Tuning a nanobody against a GIY-YIG nuclease family protein

The target is a GIY-YIG nuclease family protein from Cyanophyceae, the cyanobacteria, and the sequence used here may be a single domain of it. The site spans a set of strands rich in aromatic residues and prolines, their neighbouring loops, and a helix lined with charged and polar side chains.

Target sequence: MGSPHLEAERARLLQLIHGIRRSGSIAPINVWISPVPKGKYLYYKLSSKNPEYKNQHLGKAGSEKYRDWRSRIQRREVLTELEQQLSMLQALIDRQAVADIEIPEE

Starting nanobody: QLQLVESGGGLVQAGGSLRLSCTASGSVYQMGWFRQGPGKEREFVAVIQISGGREYYVDSVKGRFTISRDNAKNTLYLQMNSLKSEDTAVYYCAAEGPTYGSGLDYWGKGTRVTVSS

In silico complex, binder last:
Amino acid sequence: MGSPHLEAERARLLQLIHGIRRSGSIAPINVWISPVPKGKYLYYKLSSKNPEYKNQHLGKAGSEKYRDWRSRIQRREVLTELEQQLSMLQALIDRQAVADIEIPEE
Amino acid sequence: QLQLVESGGGLVQAGGSLRLSCTASGSVYQMGWFRQGPGKEREFVAVIQISGGREYYVDSVKGRFTISRDNAKNTLYLQMNSLKSEDTAVYYCAAEGPTYGSGLDYWGKGTRVTVSS
């Protein structure tokens, strides 16, 4: 039986994770946006080891393609952080259960 | 509001070195430097993407300028070596925040670099 505090935090993290997954597409792990300088202007493209995504042009900042891919990458980065936090929290819950230690509520 | 504060500009002799700094008040996706010389349009100098640390430079500064970042201090640097009179400009720090895809939308007020011959 884990701490109600820890279980509540796990539930909160899971709700955040599920909300982000429902909010839009998630970029693949090996895709990023690269700047392409052209004189005084900065354009953007996708970069990846995956040929499907490599060198797709996104245009200038503010373009629909740029905003779409920037959002997909942002969702990936936030999810990665939240899933790491969940993993750390789950490890703490597991250690408490093994040790039969109850963490005081605050 | 993301705020950018540049420092490190000044007067330097040709062949000399100078280091510019820019501190961001919040999270950023990428940061970079632009410059505007007397009577010229603003031009790209260098950019670094925070994820992955990828650096990009305009050809005229490759091998002379190095962009870098201290993540703990949320600070961008531009190390400028072998300076030439043509590097005389106001240097602007620019950044893109993590939550909106408008590109380099945030700009500092600039720091002046003058290279005397």
């Amino acid at each position: 039986m884990g701490s109600p505090h820890l279980e509540a935090e796990r539930a909160r993290l899971l709700q955040l994770i599920h909300g982000i997954r429902r909010s839009g597409s998630i970029a693949p792990i090996n895709v990023w946006i690269s700047p392409v300088p052209k004189g005084k202007y900065l354009y953007y493209k996708l970069s990846s080891k995956n040929p499907e995504y490599k060198n797709q042009h996104l245009g200038k900042a503010g373009s629909e393609k740029y905003r779409d891919w920037r959002s997909r990458i942002q969702r990936r980065e936030v999810l990665t952080e939240l899933e790491q936090q969940l993993s750390m929290l789950q490890a703490l819950i597991d250690r408490q259960a093994v040790a039969d230690i109850e963490i005081p509520e605050e | 509001q993301l705020q950018l504060v540049e420092s490190g500009g000044g007067l330097v002799q040709a062949g000399g070195s100078l280091r510019l700094s820019c501190t961001a008040s919040g999270s950023v996706y990428q940061m970079g430097w632009f410059r505007q010389g007397p009577g010229k349009e603003r031009e790209f100098v260098a950019v670094i993407q925070i994820s992955g640390g990828r650096e990009y430079y305009v050809d005229s500064v490759k091998g002379r300028f190095t962009i870098s970042r201290d993540n703990a201090k949320n600070t961008l640097y531009l190390q400028m070596n072998s300076l030439k009179s043509e590097d005389t400009a106001v240097y602007y720090c620019a950044a893109e925040g993590p939550t909106y895809g408008s590109g380099l939308d945030y700009w500092g007020k600039g720091t002046r670099v003058t290279v005397s011959s």

Residues are numbered sequentially along each chain, not by an antibody scheme. All structures and binding effects here are computed predictions, not laboratory measurements. Each step mutates the best design so far, called the reference, and is judged against it. The first reference is the starting nanobody, which the model cannot place confidently on the target.

Problem: What does the nanobody mutation L104->I do?

Solution: It is predicted to be neutral. The isoleucine only grazes target L42 and Y44, and exchanging two hydrophobic side chains of equal size apparently adds little. The reference is unchanged.

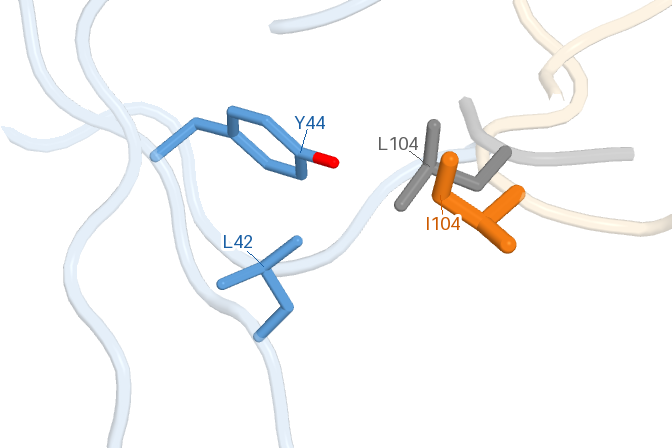
L104->I near target L42 and Y44, with the old side chain in gray, the new one in orange and target residues in blue. Throughout, dashed lines are the polar contacts of just the one model drawn; only those that persist from model to model count as bonds in the text.

Problem: How does Y29->F/L104->R fare?

Solution: Predicted binding stays about the same. One mutation removes a hydroxyl and the other adds a positive charge, but with no reliable pose before or after, there are no contacts to interpret. Neither is kept.

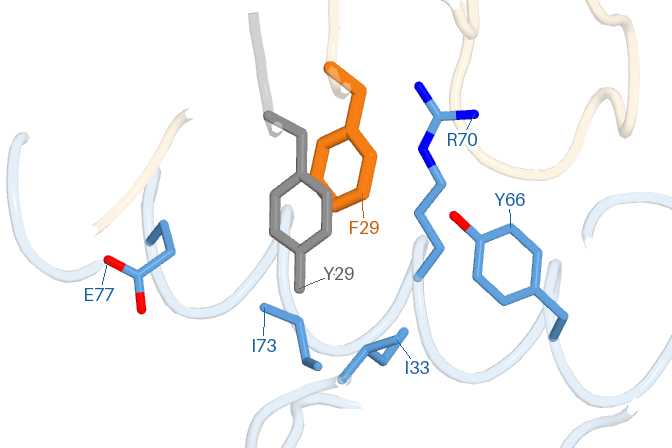
Y29->F with target I33, Y66, R70, I73 and E77.

Problem: What about E96->D/G103->I?

Solution: The pair is predicted to be deleterious and is dropped. It shortens an acidic side chain and puts a branched residue in place of a flexible glycine. Either could be costly, but the placement remains too uncertain to say.

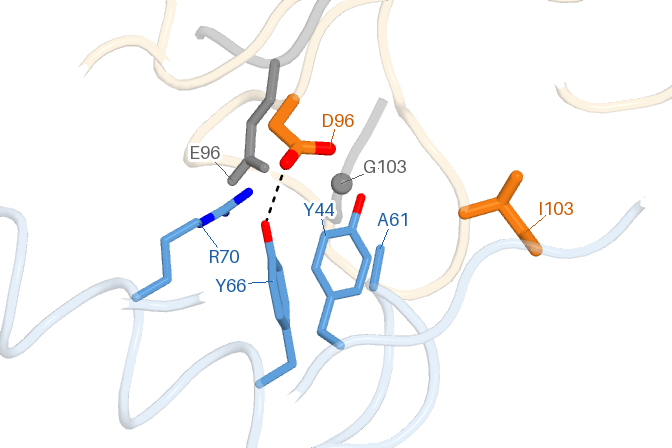
E96->D/G103->I with target Y44, A61, Y66 and R70.

Problem: What happens with G101->P?

Solution: Predicted binding is stronger, and this becomes the reference. The nanobody now takes a definite pose, with its P101 resting against R67 and R70 on the target helix. Proline restricts the backbone where glycine frees it, so it may steady the binding loop while offering a nonpolar ring to the arginine stems.

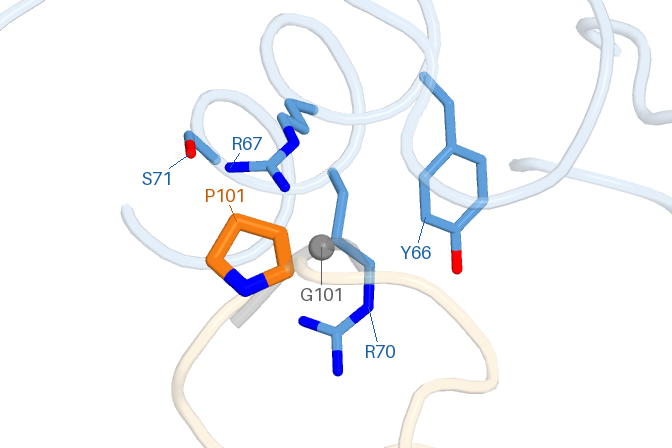
G101->P beside target Y66, R67, R70 and S71.

Problem: What is the effect of P101->T/G103->L?

Solution: The variant is less likely to bind, by the model. In the reference, P101 lies against target R67 and R70, and G103 skims target A61, G62 and Y66. With both replaced, the pose turns uncertain again. Losing the proline is a plausible cause, though leucine could also crowd the loop. P101 and G103 stay.

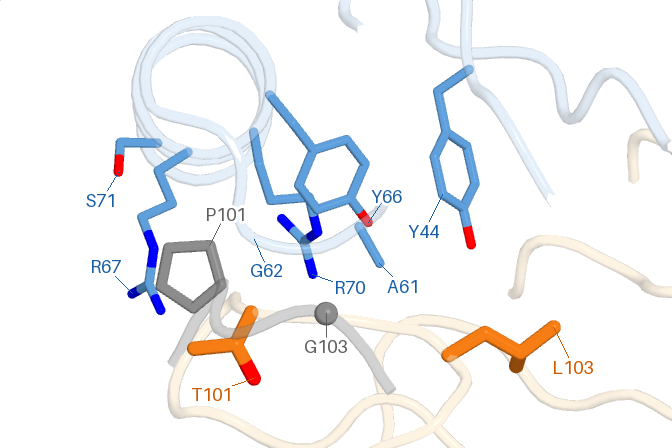
P101->T/G103->L with target A61, G62, Y66, R67 and R70.

Problem: How does P98->L compare with the reference?

Solution: It is predicted to be beneficial and is carried forward. Both residues make a backbone hydrogen bond to target R70, so the contacts do not explain the gain. Proline's constraint may simply suit this point in the loop less well than it suits position 101.

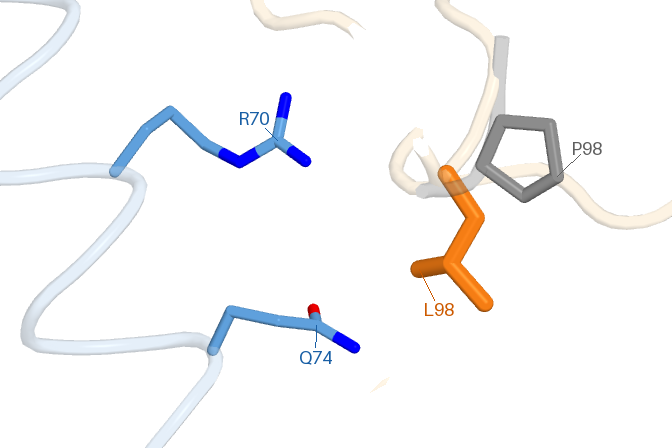
P98->L beside target R70 and Q74.

Problem: What comes of Q49->M/G52->R?

Solution: Together they are predicted to strengthen binding, and both join the reference. Nanobody Q49 hydrogen-bonds to the backbone of target I33, whereas M49 leans on target P35. R52 lies against target W32, where glycine has no lasting contact.

The nanobody also adjusts elsewhere. Its Q30 gains packing with target Y44, and its E41 both touches and hydrogen-bonds to target Y41. Its R54 leaves target W32, and its Y56 loses hydrogen bonds to target W32 and S34. The exposed rings of these strands may reward close packing by long side chains, though neither mutation can be credited alone.

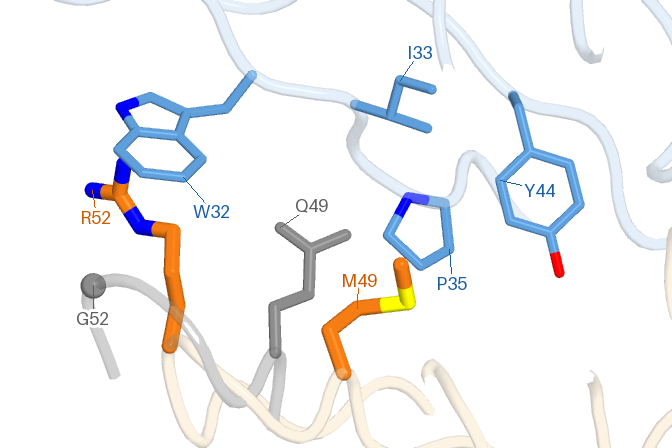
Q49->M/G52->R with target W32, I33, P35 and Y44.

Problem: What does L98->Q/S102->W do?

Solution: This design is more likely to bind, by the model, and becomes the reference. L98 has backbone hydrogen bonds to target R70 and Q74, while Q98 keeps the one to Q74 and reaches R70 with its polar side chain. S102 merely brushes target G62, but W102 spreads across target R67, R70, S71 and Q74 and hydrogen-bonds to S71.

Nanobody L104 also settles on target A61, while T99 loses its backbone bond to target Q74 and P101 comes off target R70. Tryptophan plausibly suits this helix because it pairs a broad, flat face with a hydrogen-bond donor.

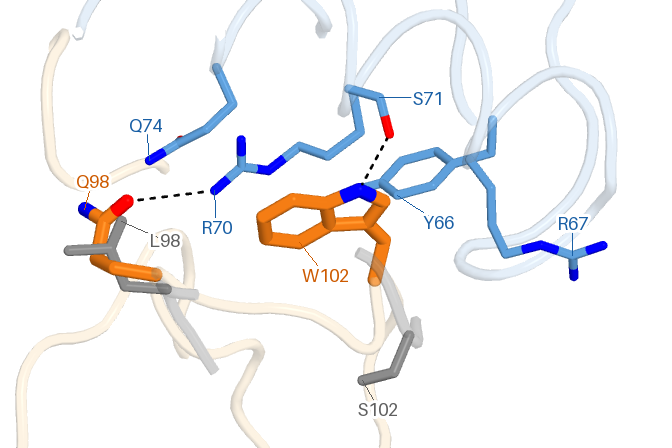
L98->Q/S102->W along target Y66, R67, R70, S71 and Q74.

Problem: How does Y29->W/Y100->E fare?

Solution: Predicted binding is much weaker, so the reference holds. W29 keeps tyrosine's contact with target R70 and adds I73, while position 100 trades a glancing touch on target R67 for one on R70. Nanobody Q98 and P101 gain helix contacts, but W102 loses its packing on target R70 and its bond to S71, and Y56 leaves target P37. The new contacts may come at the expense of better ones.

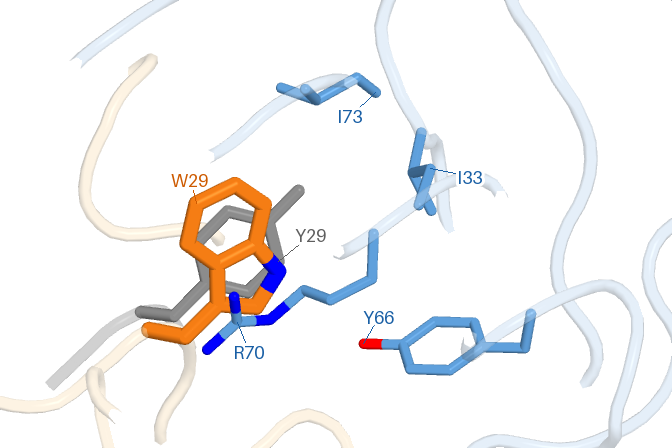
Y29->W with target I33, Y66, R70 and I73.

Problem: What happens with W102->E?

Solution: The mutation is predicted to weaken binding and is not kept. An acid might seem a natural partner for target R67 and R70, yet E102 only skims target G62. Tryptophan's helix contacts vanish, and nanobody L104 leaves target A61. Added contacts from Q98 and P101 to target R70 apparently cannot replace the large ring.

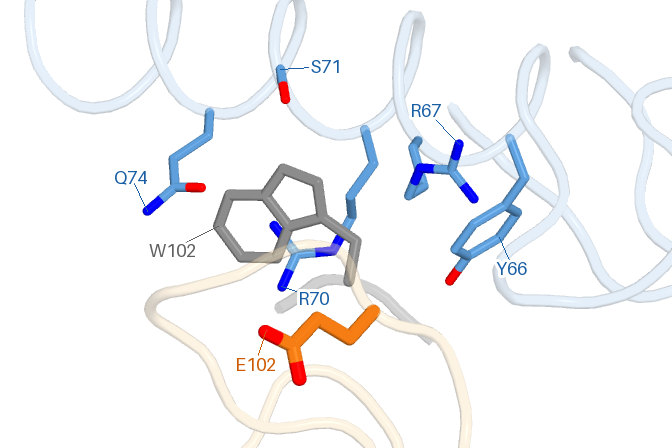
W102->E with target Y66, R67, R70, S71 and Q74.

Problem: What is the effect of Q98->P?

Solution: It is predicted to be deleterious, so glutamine stays. Proline offers only a backbone hydrogen bond to target R70, giving up the side-chain bond there and the link to Q74. Nanobody P101 gains packing on the helix, but W102 loses hold of target R70 and S71. This suggests that position 98 helps seat the tryptophan.

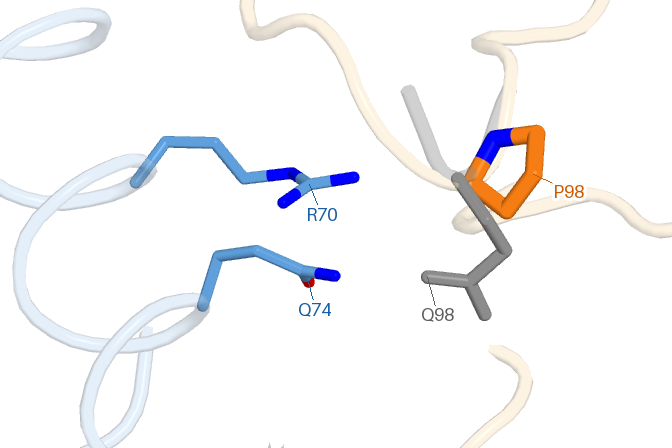
Q98->P beside target R70 and Q74.

Problem: What does Y29->F do on its own?

Solution: Predicted binding is weaker, and tyrosine is retained. Both rings rest on target R70, so the local contact does not explain the hydroxyl's value. Elsewhere, nanobody M49, Q98 and P101 pick up contacts, while W102 again parts from target R70 and S71. The cost may come from that wider shift.

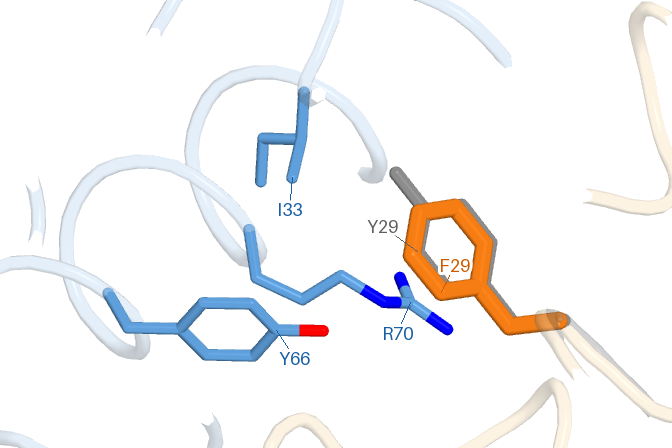
Y29->F with target I33, Y66 and R70.

Problem: What about Y29->Q/E96->I?

Solution: The variant is far less likely to bind, by the model, and is set aside. In the reference, Y29 rests on target R70, while E96 forms a salt bridge with that arginine and both packs against and hydrogen-bonds to target Y66. After the mutations, no dependable pose remains. Isoleucine can supply neither polar interaction, though the missing ring at 29 may share the blame.

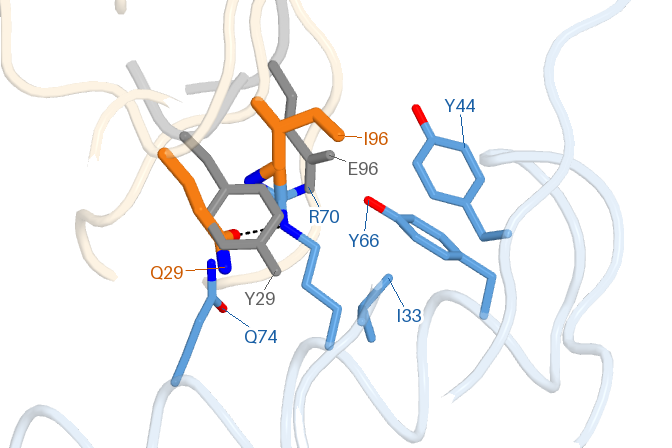
Y29->Q/E96->I with target I33, Y44, Y66, R70 and Q74.

Problem: How does Q30->Y/Q98->N compare?

Solution: The pair is predicted to be strongly deleterious, leaving the reference in place. Y30 still touches target Y44 but lacks glutamine's hydrogen bonds to Y44 and Y66. The shorter N98 keeps a bond to target R70 and loses the backbone bond to Q74. Although nanobody E96 gains packing on target R70, W102 loses its contact with target R67 and its bond to S71, and L104 leaves target A61. The thinner hydrogen-bond network is a likely cause.

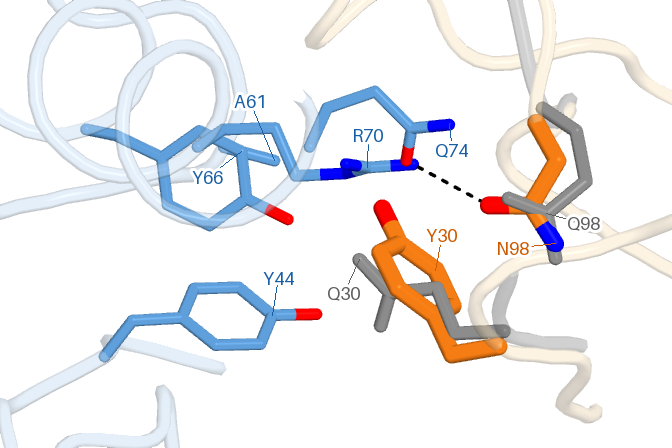
Q30->Y/Q98->N with target Y44, A61, Y66, R70 and Q74.

Problem: What comes of Y29->F/W102->S?

Solution: These mutations are predicted to weaken binding greatly, and neither is kept. F29 still meets target R70, but S102 gives up the helix for a faint touch on target G62. Nanobody Y56 and L104 also lose packing, despite gains at M49, Q98 and P101. The drop exceeds that of Y29->F alone, which again points to the tryptophan's value.

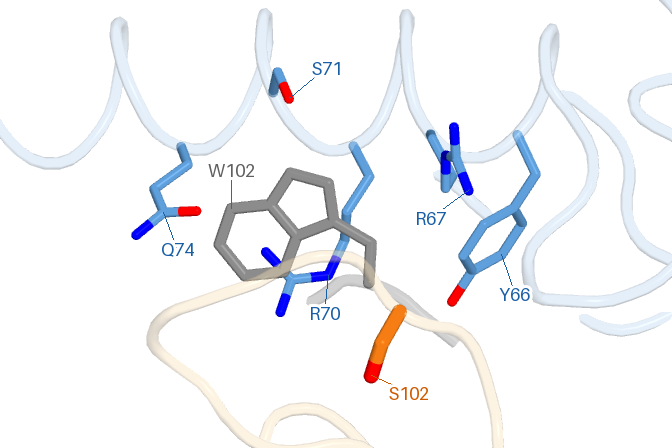
W102->S with target Y66, R67, R70, S71 and Q74.

Problem: What does Y29->M/Y100->E do?

Solution: Predicted binding is weaker, and the reference stands. Methionine hardly reaches target R70, where tyrosine sits closely. Position 100 exchanges a light touch on target R67 for a hydrogen bond to S71. Nanobody W102 gains a backbone bond to target R67, and Q98 loses its own to target Q74. The penalty is smaller than for Y29->W/Y100->E, so alongside E100, methionine seems easier to accommodate than tryptophan.

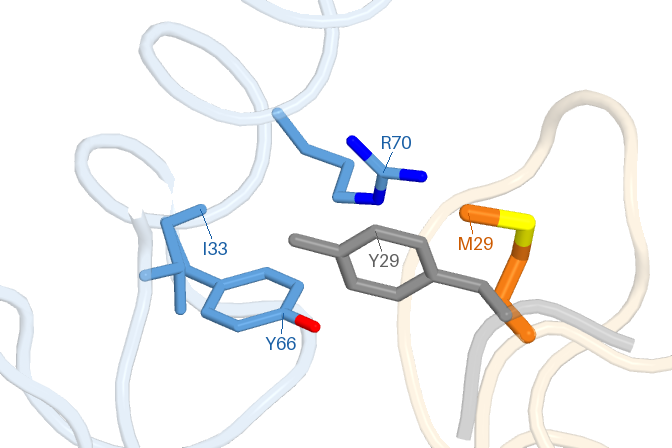
Y29->M with target I33, Y66 and R70.

The best design overall comes from the L98->Q/S102->W step. Relative to the start it carries Q49->M/G52->R/P98->Q/G101->P/S102->W. Its predicted binding is far stronger, and its interface is modelled with confidence.

Final nanobody: QLQLVESGGGLVQAGGSLRLSCTASGSVYQMGWFRQGPGKEREFVAVIMISRGREYYVDSVKGRFTISRDNAKNTLYLQMNSLKSEDTAVYYCAAEGQTYPWGLDYWGKGTRVTVSS

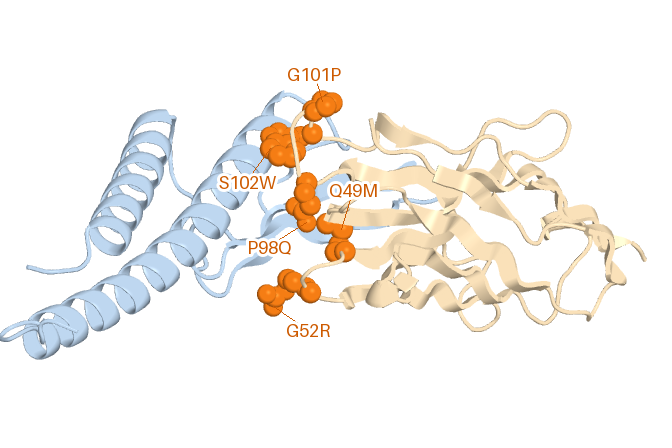
The final complex, with the target in pale blue, the nanobody in pale orange and side chains that differ from the start as orange spheres.

So what does this target want from a binder? On the helix, the predictions favor surrounding target R70 with complementary nanobody side chains: a tyrosine at 29, an acid at 96 for the salt bridge, a glutamine at 98 for hydrogen bonding, and a tryptophan at 102 that also reaches target S71. Nanobody Q30 ties into target Y44 and Y66, and L104 rests on target A61. Proline is favored over glycine at 101, perhaps for loop shape, since its direct packing fades in the final design.

On the strands, the predictions favor long side chains that pack, with nanobody M49 on target P35 and R52 on target W32, tested only as a pair. Nanobody F44, V47 and Y56 cover the hydrophobic patch of target P35, P37 and L42, while nanobody E41 and E43 meet target Y41 and K40, though no step tests these positions.

The predictions argue against replacing the nanobody's W102 with a small or acidic residue, returning proline to 98, or exchanging Y29 in the finished interface, even for phenylalanine. Changes at 30, 96, 100 and 103 also fare poorly, but always alongside a second mutation. Above all, the model favors keeping the network around target R70 intact, since variants that gain a contact while disturbing it repeatedly have weaker predicted binding.